Q: The target is bacterial excinuclease ABC subunit C: MSEALKEEAREILETLSLTSFESCYPLSRDFETVPSNPGFYAFRHRRKGILYIGIGNNLRRRFRNGHKALSWAFVDRLDSDDVRIAIVEMGRRTPLEVEYLETRMIQSARPGYNTRMK

The starting binder is this nanobody, numbered sequentially along its chain: QVQLVETGGGLVQAGGSLRLSCAASGNISGIFFMGWFRQAPGKQRELVAAIFRGGNTDYADSVKGRFTISRDNTKGSVYLQMNSLKPEDTAVYYCAAAVYVTPTKLTAYWGRGTQVTVSS

Backbone model:
């Protein structure tokens, strides 16, 4: 179980990190292109990589309602054309598995906005 | 284009209160969030409080419980109620908005700032 979850966290992080930037979801008005499903996500910068890692039960609503990482991107004066969202759907994972996977990915990637916001 | 005008700054004694107002005009239908940022001499600009179109709010830890951001949904105006002010709250306070200028492009607009000075 623990070794399988470690491997799964690595695989999800790899997808969040390596999905081509052009395939990631843009910061569209009302986030209409983003699925409404539960999932893992990363705010990706075209050149800086992963800015933030998180989870949500309804990803479109999570972003449409406002997200602290976007306020930090604003403070840093990042161009919105250079920020997109990578997504991995959550599937049939238990809440404890989801918490472990998120924590492991954040510990591994150390995204600047996760660290700054804590 | 969006224009932001701050009012309500000034000099106040420690423990006192101020209310900042920010009036937005122009193409305000695309506002994704509005907020207040501050910069004290020799320090980096920091977020004080933000309110997003969906109603979520965000506050700096240093102001939680003392400051409240609110919005007049009919006018696009944003307010910052600042209570229990401390000398360390002394700064220039800027209103800012992130606005969709196309369906996929957010652009930042900033006000000129208003000085808040808290004396001991």
């Amino acid at each position: 179980m623990s070794e399988a979850l470690k491997e799964e966290a690595r695989e999800i992080l790899e997808t969040l990190s390596l999905t081509s930037f052009e395939s990631c979801y843009p910061l569209s008005r009302d986030f209409e292109t983003v699925p409404s499903n539960p999932g893992f996500y990363a705010f990706r910068h075209r050149r800086k990589g992963i800015l933030y890692i998180g989870i949500g039960n309804n990803l479109r609503r999570r972003f449409r309602n406002g997200h602290k990482a976007l306020s930090w991107a604003f403070v840093d004066r990042l161009d919105s054309d250079d920020v997109r969202i990578a997504i991995v759907e959550m599937g049939r994972r238990t809440p404890l598995e989801v918490e472990y996977l998120e924590t492991r990915m954040i510990q591994s990637a150390r995204p600047g906005y996760n660290t700054r916001m804590k | 284009q969006v224009q932001l005008v701050e009012t309500g700054g000034g000099l106040v004694q420690a423990g006192g209160s101020l209310r900042l107002s920010c009036a937005a005009s122009g193409n305000i239908s695309g506002i994704f969030f509005m907020g207040w940022f501050r910069q004290a001499p020799g320090k980096q600009r920091e977020l004080v409080a933000a309110i997003f179109r969906g109603g979520n709010t965000d506050y700096a830890d240093s102001v939680k419980g003392r400051f409240t951001i609110s919005r007049d949904n009919t006018k696009g105006s944003v307010y910052l109620q600042m209570n229990s002010l401390k000398p360390e709250d002394t700064a220039v306070y800027y209103c800012a908005a992130a606005v969709y200028v196309t369906p996929t492009k957010l652009t930042a607009y900033w006000g000129r700032g208003t000085q808040v000075t808290v004396s001991s």

A: All structures and binding outcomes here are computed predictions, and none has been measured.

Q: The first trial makes Y100Q and P103Y. The binder's Tyr100 lies against target Leu27, Ser28 and Arg29, hydrogen-bonding to the backbone of the first two, while Pro103 shares a backbone hydrogen bond with Arg29. What happens to affinity?

A: Predicted affinity falls, and no reliable binding arrangement emerges. Glutamine may cover this target loop less well than an aromatic ring, though the two substitutions cannot be separated.

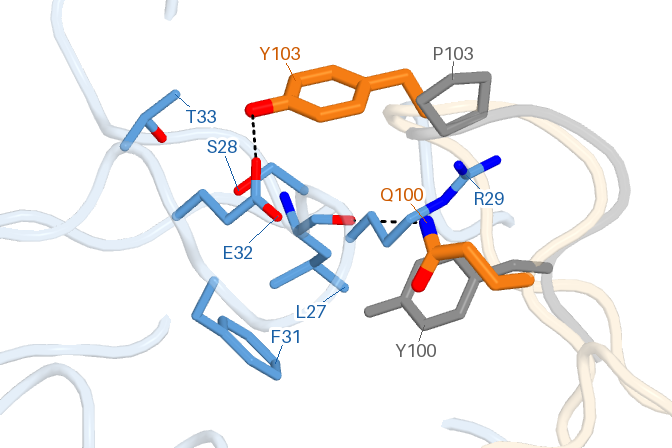
Y100Q and P103Y near target Leu27, Ser28 and Arg29, with old side chains gray, new ones orange and target residues blue. These views use one predicted model apiece and draw its polar contacts as dashes; only those that persist from model to model count as bonds in the text.

Q: Binder Arg53 forms a salt bridge with target Asp30 near the like-charged Arg29, Gly54 grazes target Arg64 and Asn65, and Lys105 bridges to target Asp79 and Asp81. Is binding preserved, improved or reduced following R53Q, G54K and K105A?

A: Greatly reduced, in the prediction, with the binder's placement uncertain. Removing salt bridges at two separate sites is a plausible cause.

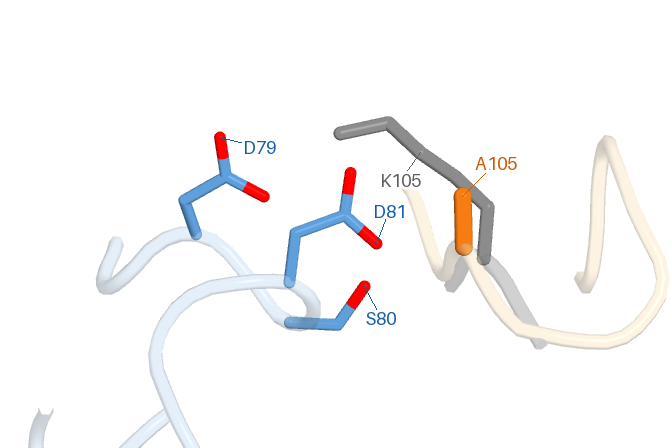
K105A beside target Asp79, Ser80 and Asp81.

Q: Binder Gly30 brushes target Arg29, Asn56 touches target Asn65 and bonds to its backbone, and Tyr100 covers the target's Leu27 to Arg29 loop. By your best estimate, do G30Y, N56S and Y100L strengthen, weaken or preserve binding?

A: They weaken it, by this estimate. The new contacts are unclear, but losing the Tyr100 ring is again a suspect.

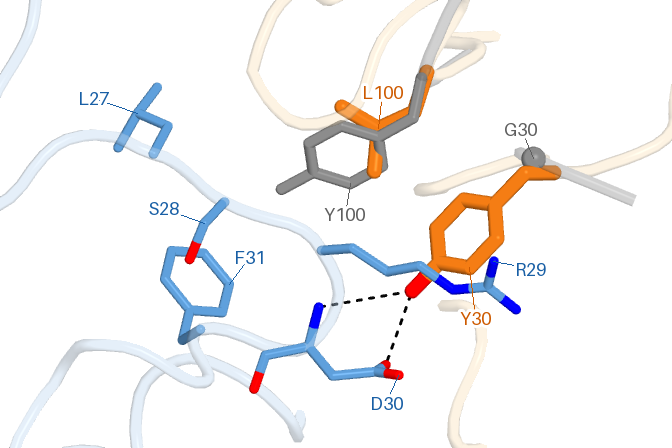
Y100L and G30Y along target Leu27 to Phe31.

Q: Binder Phe52 rests on target Gly66 and His67, and Lys105 pairs with the target's two aspartates. True or false: F52L with K105G would boost affinity.

A: False; predicted affinity goes down, without a dependable model of the complex. Glycine cannot form salt bridges, and leucine may fit less well than a flat ring.

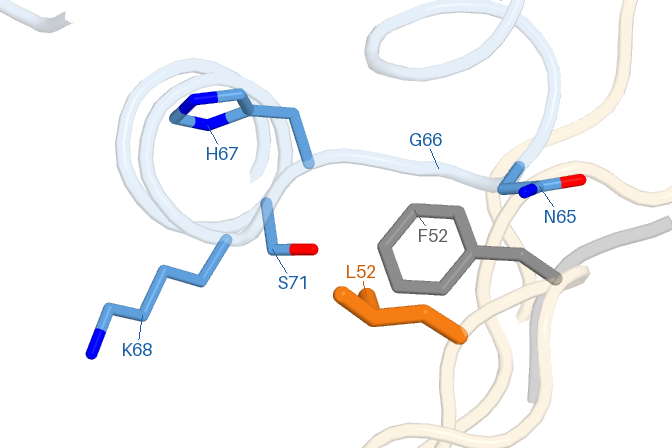
F52L near target Gly66 and His67.

Q: Binder Phe33 contacts Ser71 and Phe74 on a target helix, and Asp58 lies against target Lys68. What happens with F33M and D58G?

A: Predicted affinity holds about steady, so the starting design stays. Met33 keeps both contacts, suggesting that a flexible hydrophobic chain can serve here. Gly58 loses its contact, perhaps offset as binder Leu47 meets target Lys68 and Ser71, and the backbone of binder Tyr59 bonds to Lys68.

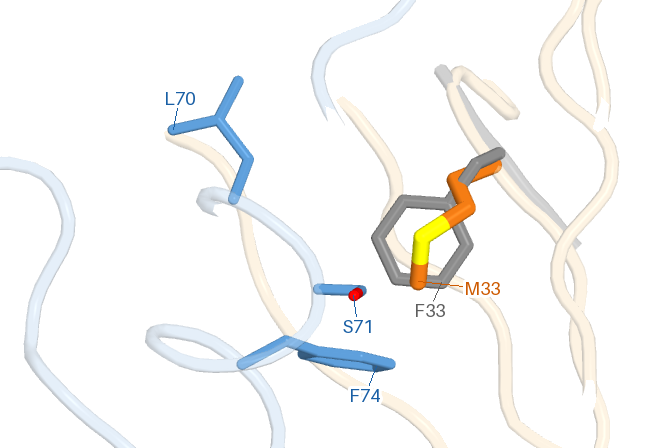
F33M beside target Leu70, Ser71 and Phe74.

Q: Binder Ala97 only skims target Phe74, while Phe52 meets target Gly66 and His67 and Lys105 holds its salt bridges. How does binding fare following F52Y, A97L and K105V?

A: It is predicted to be much reduced, with no trustworthy placement. The lost charge could be responsible, as could crowding by either enlarged side chain.

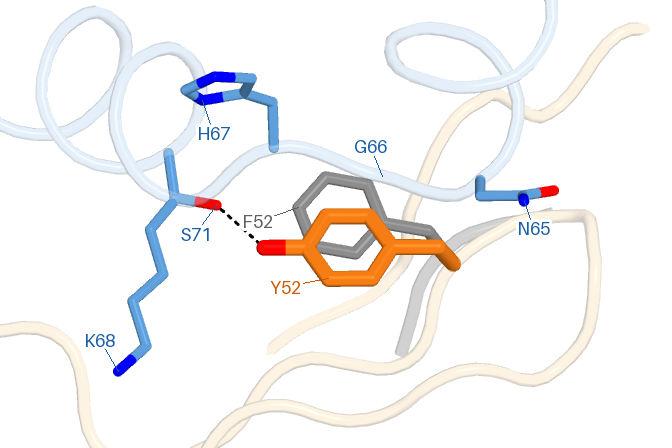
F52Y near target Gly66, His67 and Ser71.

Q: Binder Asn56 bonds to the backbone of target Asn65, and Ala108 sits against target Phe74. What is your estimate for N56A with A108V?

A: Weaker binding, by this estimate, and an unresolved interface. Alanine gives up a side-chain hydrogen bond, and branched valine may sit awkwardly against Phe74.

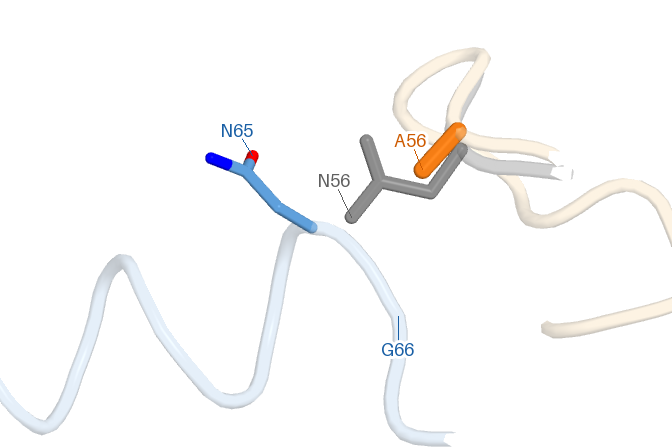
N56A beside target Asn65 and Gly66.

Q: Binder Gly54 lightly touches target Arg64 and Asn65, and Tyr100 lines the target's Arg29 loop. True or false: G54N with Y100V would boost affinity.

A: False; computed affinity drops sharply, and the binder finds no clear position. Valine probably lacks the reach to cover that loop.

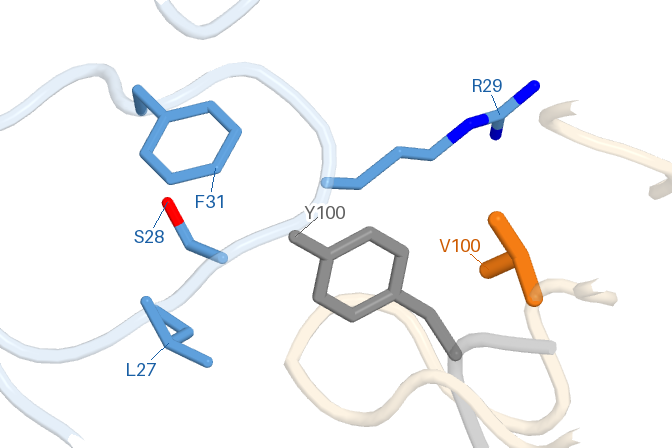
Y100V near target Leu27, Ser28 and Arg29.

Q: Binder Ala97 is at the edge of target Phe74, and the backbone of Leu106 bonds to target Ser80. What happens when A97L and L106T are introduced?

A: Predicted affinity falls, leaving the contacts uncertain. Threonine could keep a backbone bond, so bulk at position 97 may be the problem, though nothing isolates it.

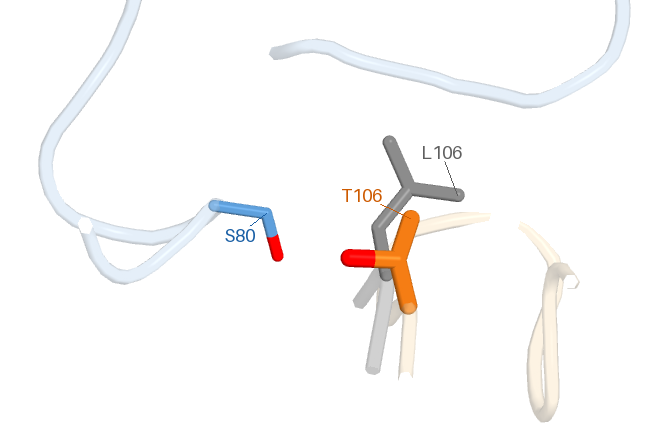
L106T beside target Ser80.

Q: Binder Ala98 nestles against target Phe74, and Tyr100 against the target's Arg29 loop. Is binding preserved, improved or reduced following A98Y and Y100V?

A: Heavily reduced, in the prediction, with no convincing complex. Tyrosine may overfill the space beside Phe74 while valine leaves the loop uncovered.

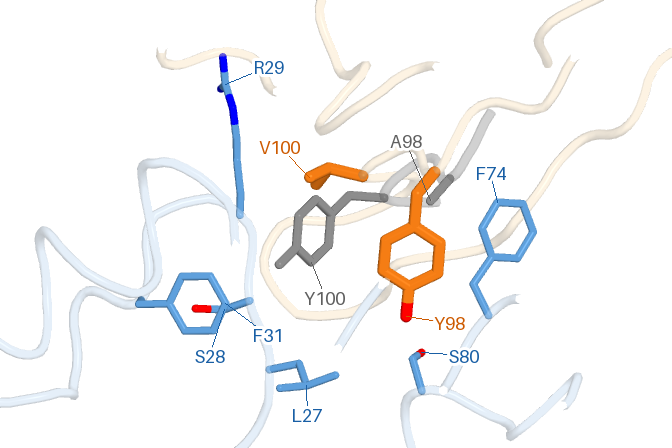
Y100V and A98Y with target Ser28, Arg29 and Phe74.

Q: Binder Phe33 touches target Ser71 and Phe74, Asp58 touches target Lys68, and Lys105 pairs with target Asp79 and Asp81. Would you expect F33N, D58N and K105R to strengthen, weaken or preserve binding?

A: Weaken it greatly, by this estimate, with no settled arrangement. Polar asparagine may suit Phe74 poorly, and arginine keeps lysine's charge but changes its shape.

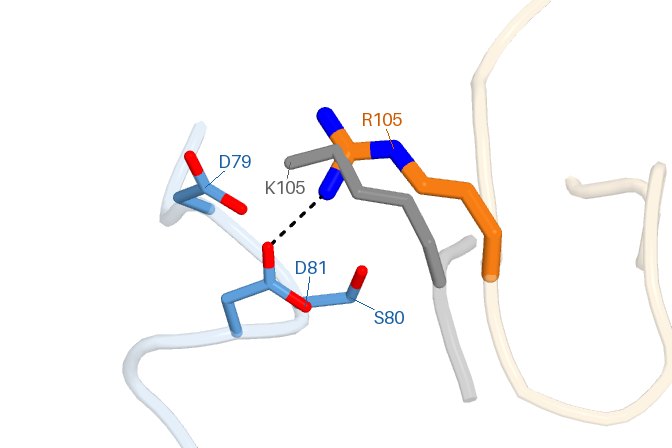
K105R near target Asp79 and Asp81.

Q: Binder Phe33, Phe52 and Tyr100 lie against target Phe74, His67 and Arg29 respectively, among others. True or false: F33L, F52V and Y100L would boost affinity.

A: False; expected affinity goes far down, and the contacts cannot be assigned. Smaller aliphatic chains probably leave gaps where the rings were.

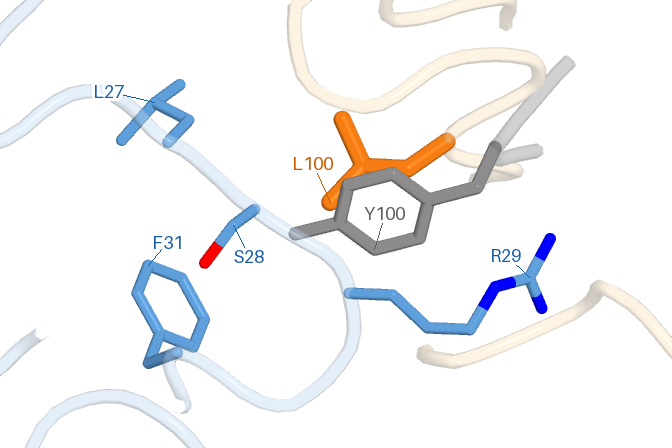
Y100L beside target Leu27, Ser28 and Arg29.

Q: Binder Thr57 has no consistent contact with the target, and Asp58 leans on target Lys68. What happens with T57I and D58N?

A: Predicted affinity rises greatly, making this the best design so far, and both substitutions carry forward. Asn58 keeps Lys68 and adds a hydrogen bond to target Ser71, while Ile57 still has no steady partner. Binder Asn56 now meets target Gly66, and its bond to Asn65 becomes backbone to backbone. The new Ser71 bond or a resettled binder loop may explain the gain. D58N also appears in an earlier loss, so its companions seem to matter.

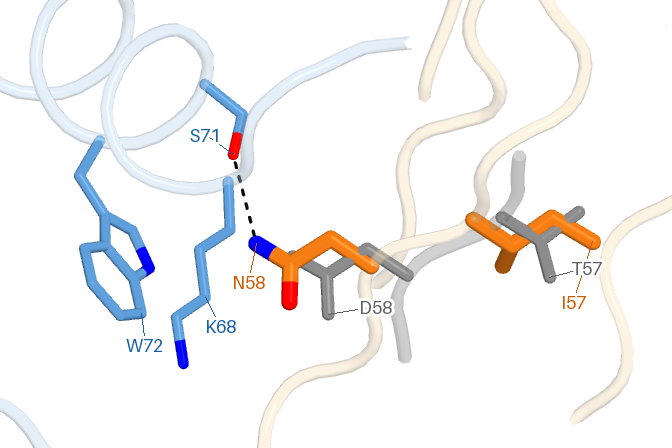
D58N and T57I near target Lys68, Ser71 and Trp72.

Q: In that design, binder Gly30 grazes target Arg29 and Ala108 touches target Phe74. Is binding preserved, improved or reduced following G30S and A108P?

A: Improved, in the prediction, and both are kept. Ser30 hydrogen-bonds to Arg29 and Pro108 stays against Phe74, although binder Arg53 loses its salt bridge to target Asp30. The added bond may help, and proline may stiffen the binder's CDR3 loop.

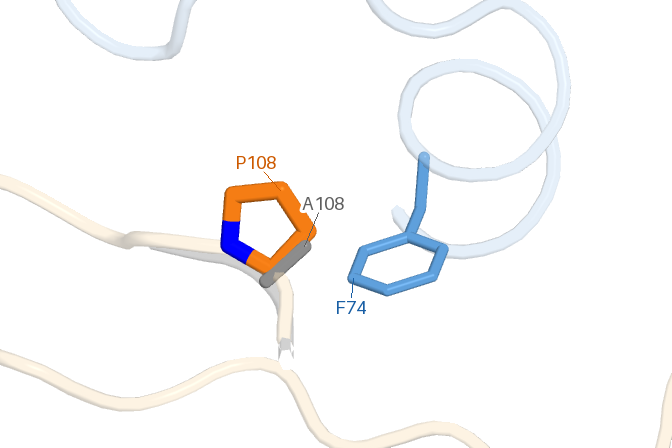
A108P beside target Phe74.

Q: Binder Asn58 now engages target Lys68 and Ser71, and Lys105 still bridges target Asp79 and Asp81. What is your estimate for N58S with K105L?

A: Much weaker predicted binding than the best design so far, with no credible placement. Leucine cannot pair with the aspartates, and serine may fall short of Ser71.

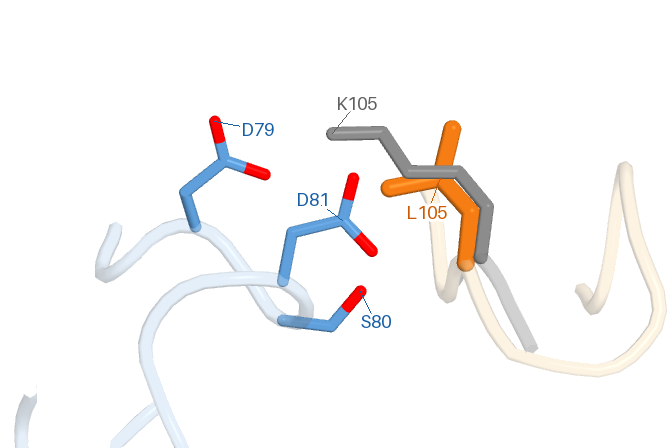
K105L near target Asp79, Ser80 and Asp81.

Q: Binder Gly55 skims target Asn65, and Leu106 bonds through its backbone to target Ser80. True or false: G55A with L106F would boost affinity.

A: False; predicted affinity falls steeply. Phe106 keeps the bond and adds packing against target Leu27 and Ser80, while Ala55 still skims Asn65, so the contacts do not explain the loss. Position 55 might need glycine's backbone freedom.

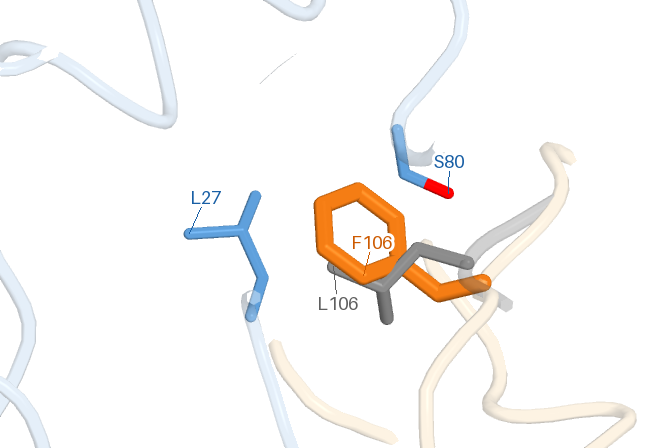
L106F with target Leu27 and Ser80.

Q: Binder Tyr100 bonds to the backbone of target Leu27 and Ser28 and rests on Ser28 and Arg29, while Pro103 pairs backbones with Arg29. What happens with Y100H and P103F?

A: Computed affinity falls. His100 keeps the packing and the Leu27 bond, trading the Ser28 bond for one to Arg29. Phe103 retains its backbone bond and spreads over target Ser28, Arg29, Glu32 and Thr33. However, binder Ser29 and Ser30 lose their bonds to Arg29, which may outweigh the added packing.

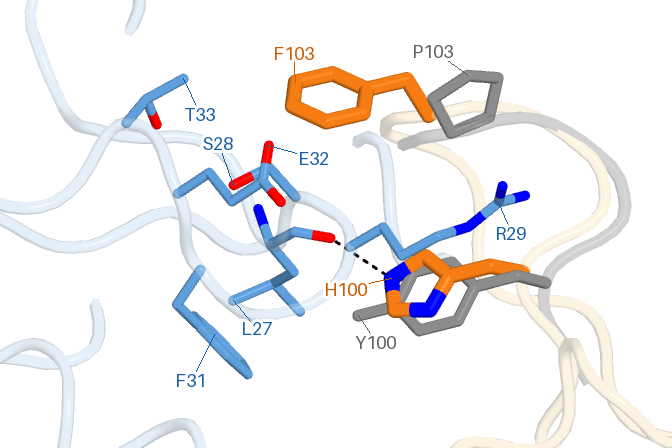
Y100H and P103F near target Ser28, Arg29, Glu32 and Thr33.

Q: Binder Asn56 touches and bonds to target Asn65 and Gly66, while Pro103 and Leu106 make backbone bonds to target Arg29 and Ser80 respectively. Is binding preserved, improved or reduced following N56Y, P103Y and L106T?

A: Improved, in the prediction, and all three carry forward. Tyr56 keeps the backbone bond to Asn65 and lies along target Gly66, His67 and Lys68. Tyr103 covers target Ser28 and Arg29 and hydrogen-bonds to Glu32, and both it and Thr106 keep their backbone bonds. Binder Glu46 gains a salt bridge to target Lys118, while Tyr100 loses its bonds to the target backbone.

Broader aromatic coverage may be the reason, though no substitution earns the credit alone. P103Y and L106T each appear in an earlier loss, with other partners and on the starting design.

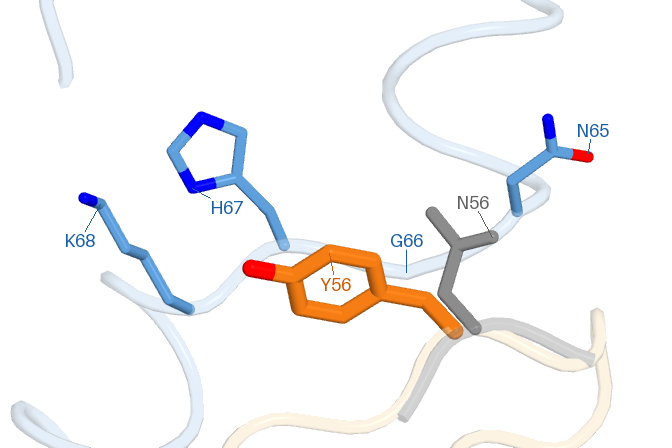
N56Y along target Asn65 to Lys68.

Q: Binder Phe33 and Ala98 both press against target Phe74. Would you expect F33W with A98G to strengthen, weaken or preserve binding?

A: Weaken it greatly, by this estimate. Trp33 still reaches Phe74, but Gly58 does not. Despite some new packing nearby, binder Phe37 loses target Val75 and the salt bridge to target Lys118 disappears. A larger ring and a missing methyl group may shift how the binder sits on the helix.

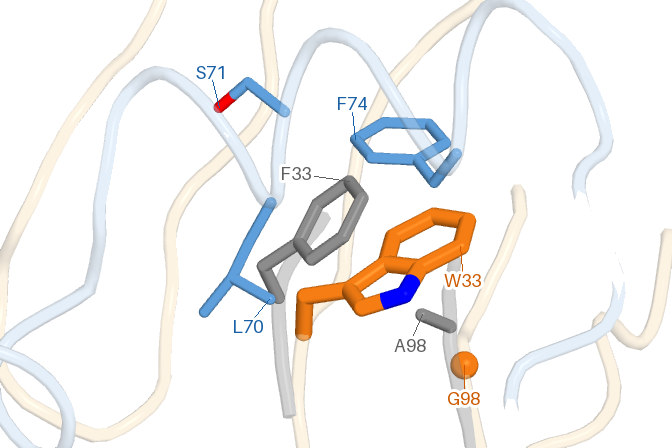
F33W and A98G near target Leu70, Ser71 and Phe74.

Q: Which design is best overall?

A: The one carrying G30S, N56Y, T57I, D58N, P103Y, L106T and A108P, which has a confidently modelled interface and is predicted to bind far better than the start: QVQLVETGGGLVQAGGSLRLSCAASGNISSIFFMGWFRQAPGKQRELVAAIFRGGYINYADSVKGRFTISRDNTKGSVYLQMNSLKPEDTAVYYCAAAVYVTYTKTTPYWGRGTQVTVSS

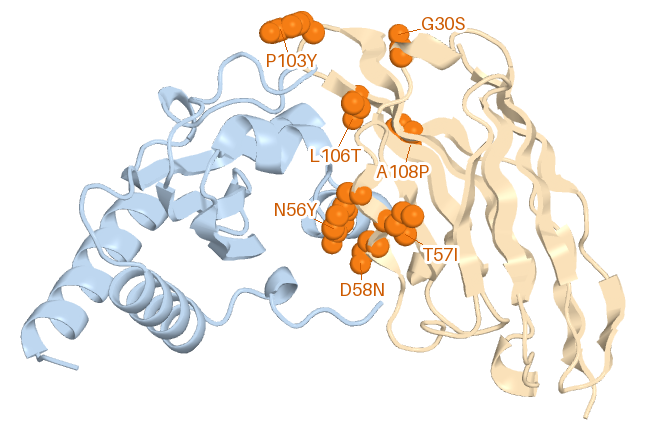
The final complex, with the target pale blue, the binder pale orange and side chains that differ from the start as orange spheres.

Q: What does this target want from a binder?

A: The predictions favor a close hydrophobic fit around target Phe74, made by binder Phe33, Phe37 and Trp110 with compact Ala96, Ala98 and Pro108. Along target Gly66 to Ser71, they favor aromatics at binder positions 52 and 56 and a hydrogen-bonding asparagine at 58, alongside Ile57. The target's Arg29 loop appears to suit tyrosines at 100 and 103, with hydrogen bonds from binder Ser29 and Ser30. Target Asp79 and Asp81 are matched by lysine at 105, next to a backbone bond from 106 to target Ser80.

The predictions argue against replacing Lys105, even with arginine, or Tyr100, and against changing Phe52 or Ala98 or enlarging Ala97. These cautions are inferences, since every trial combines substitutions. Extra contacts alone are a poor guide, as designs with phenylalanine at 103 or 106 gain packing yet are predicted to bind less well.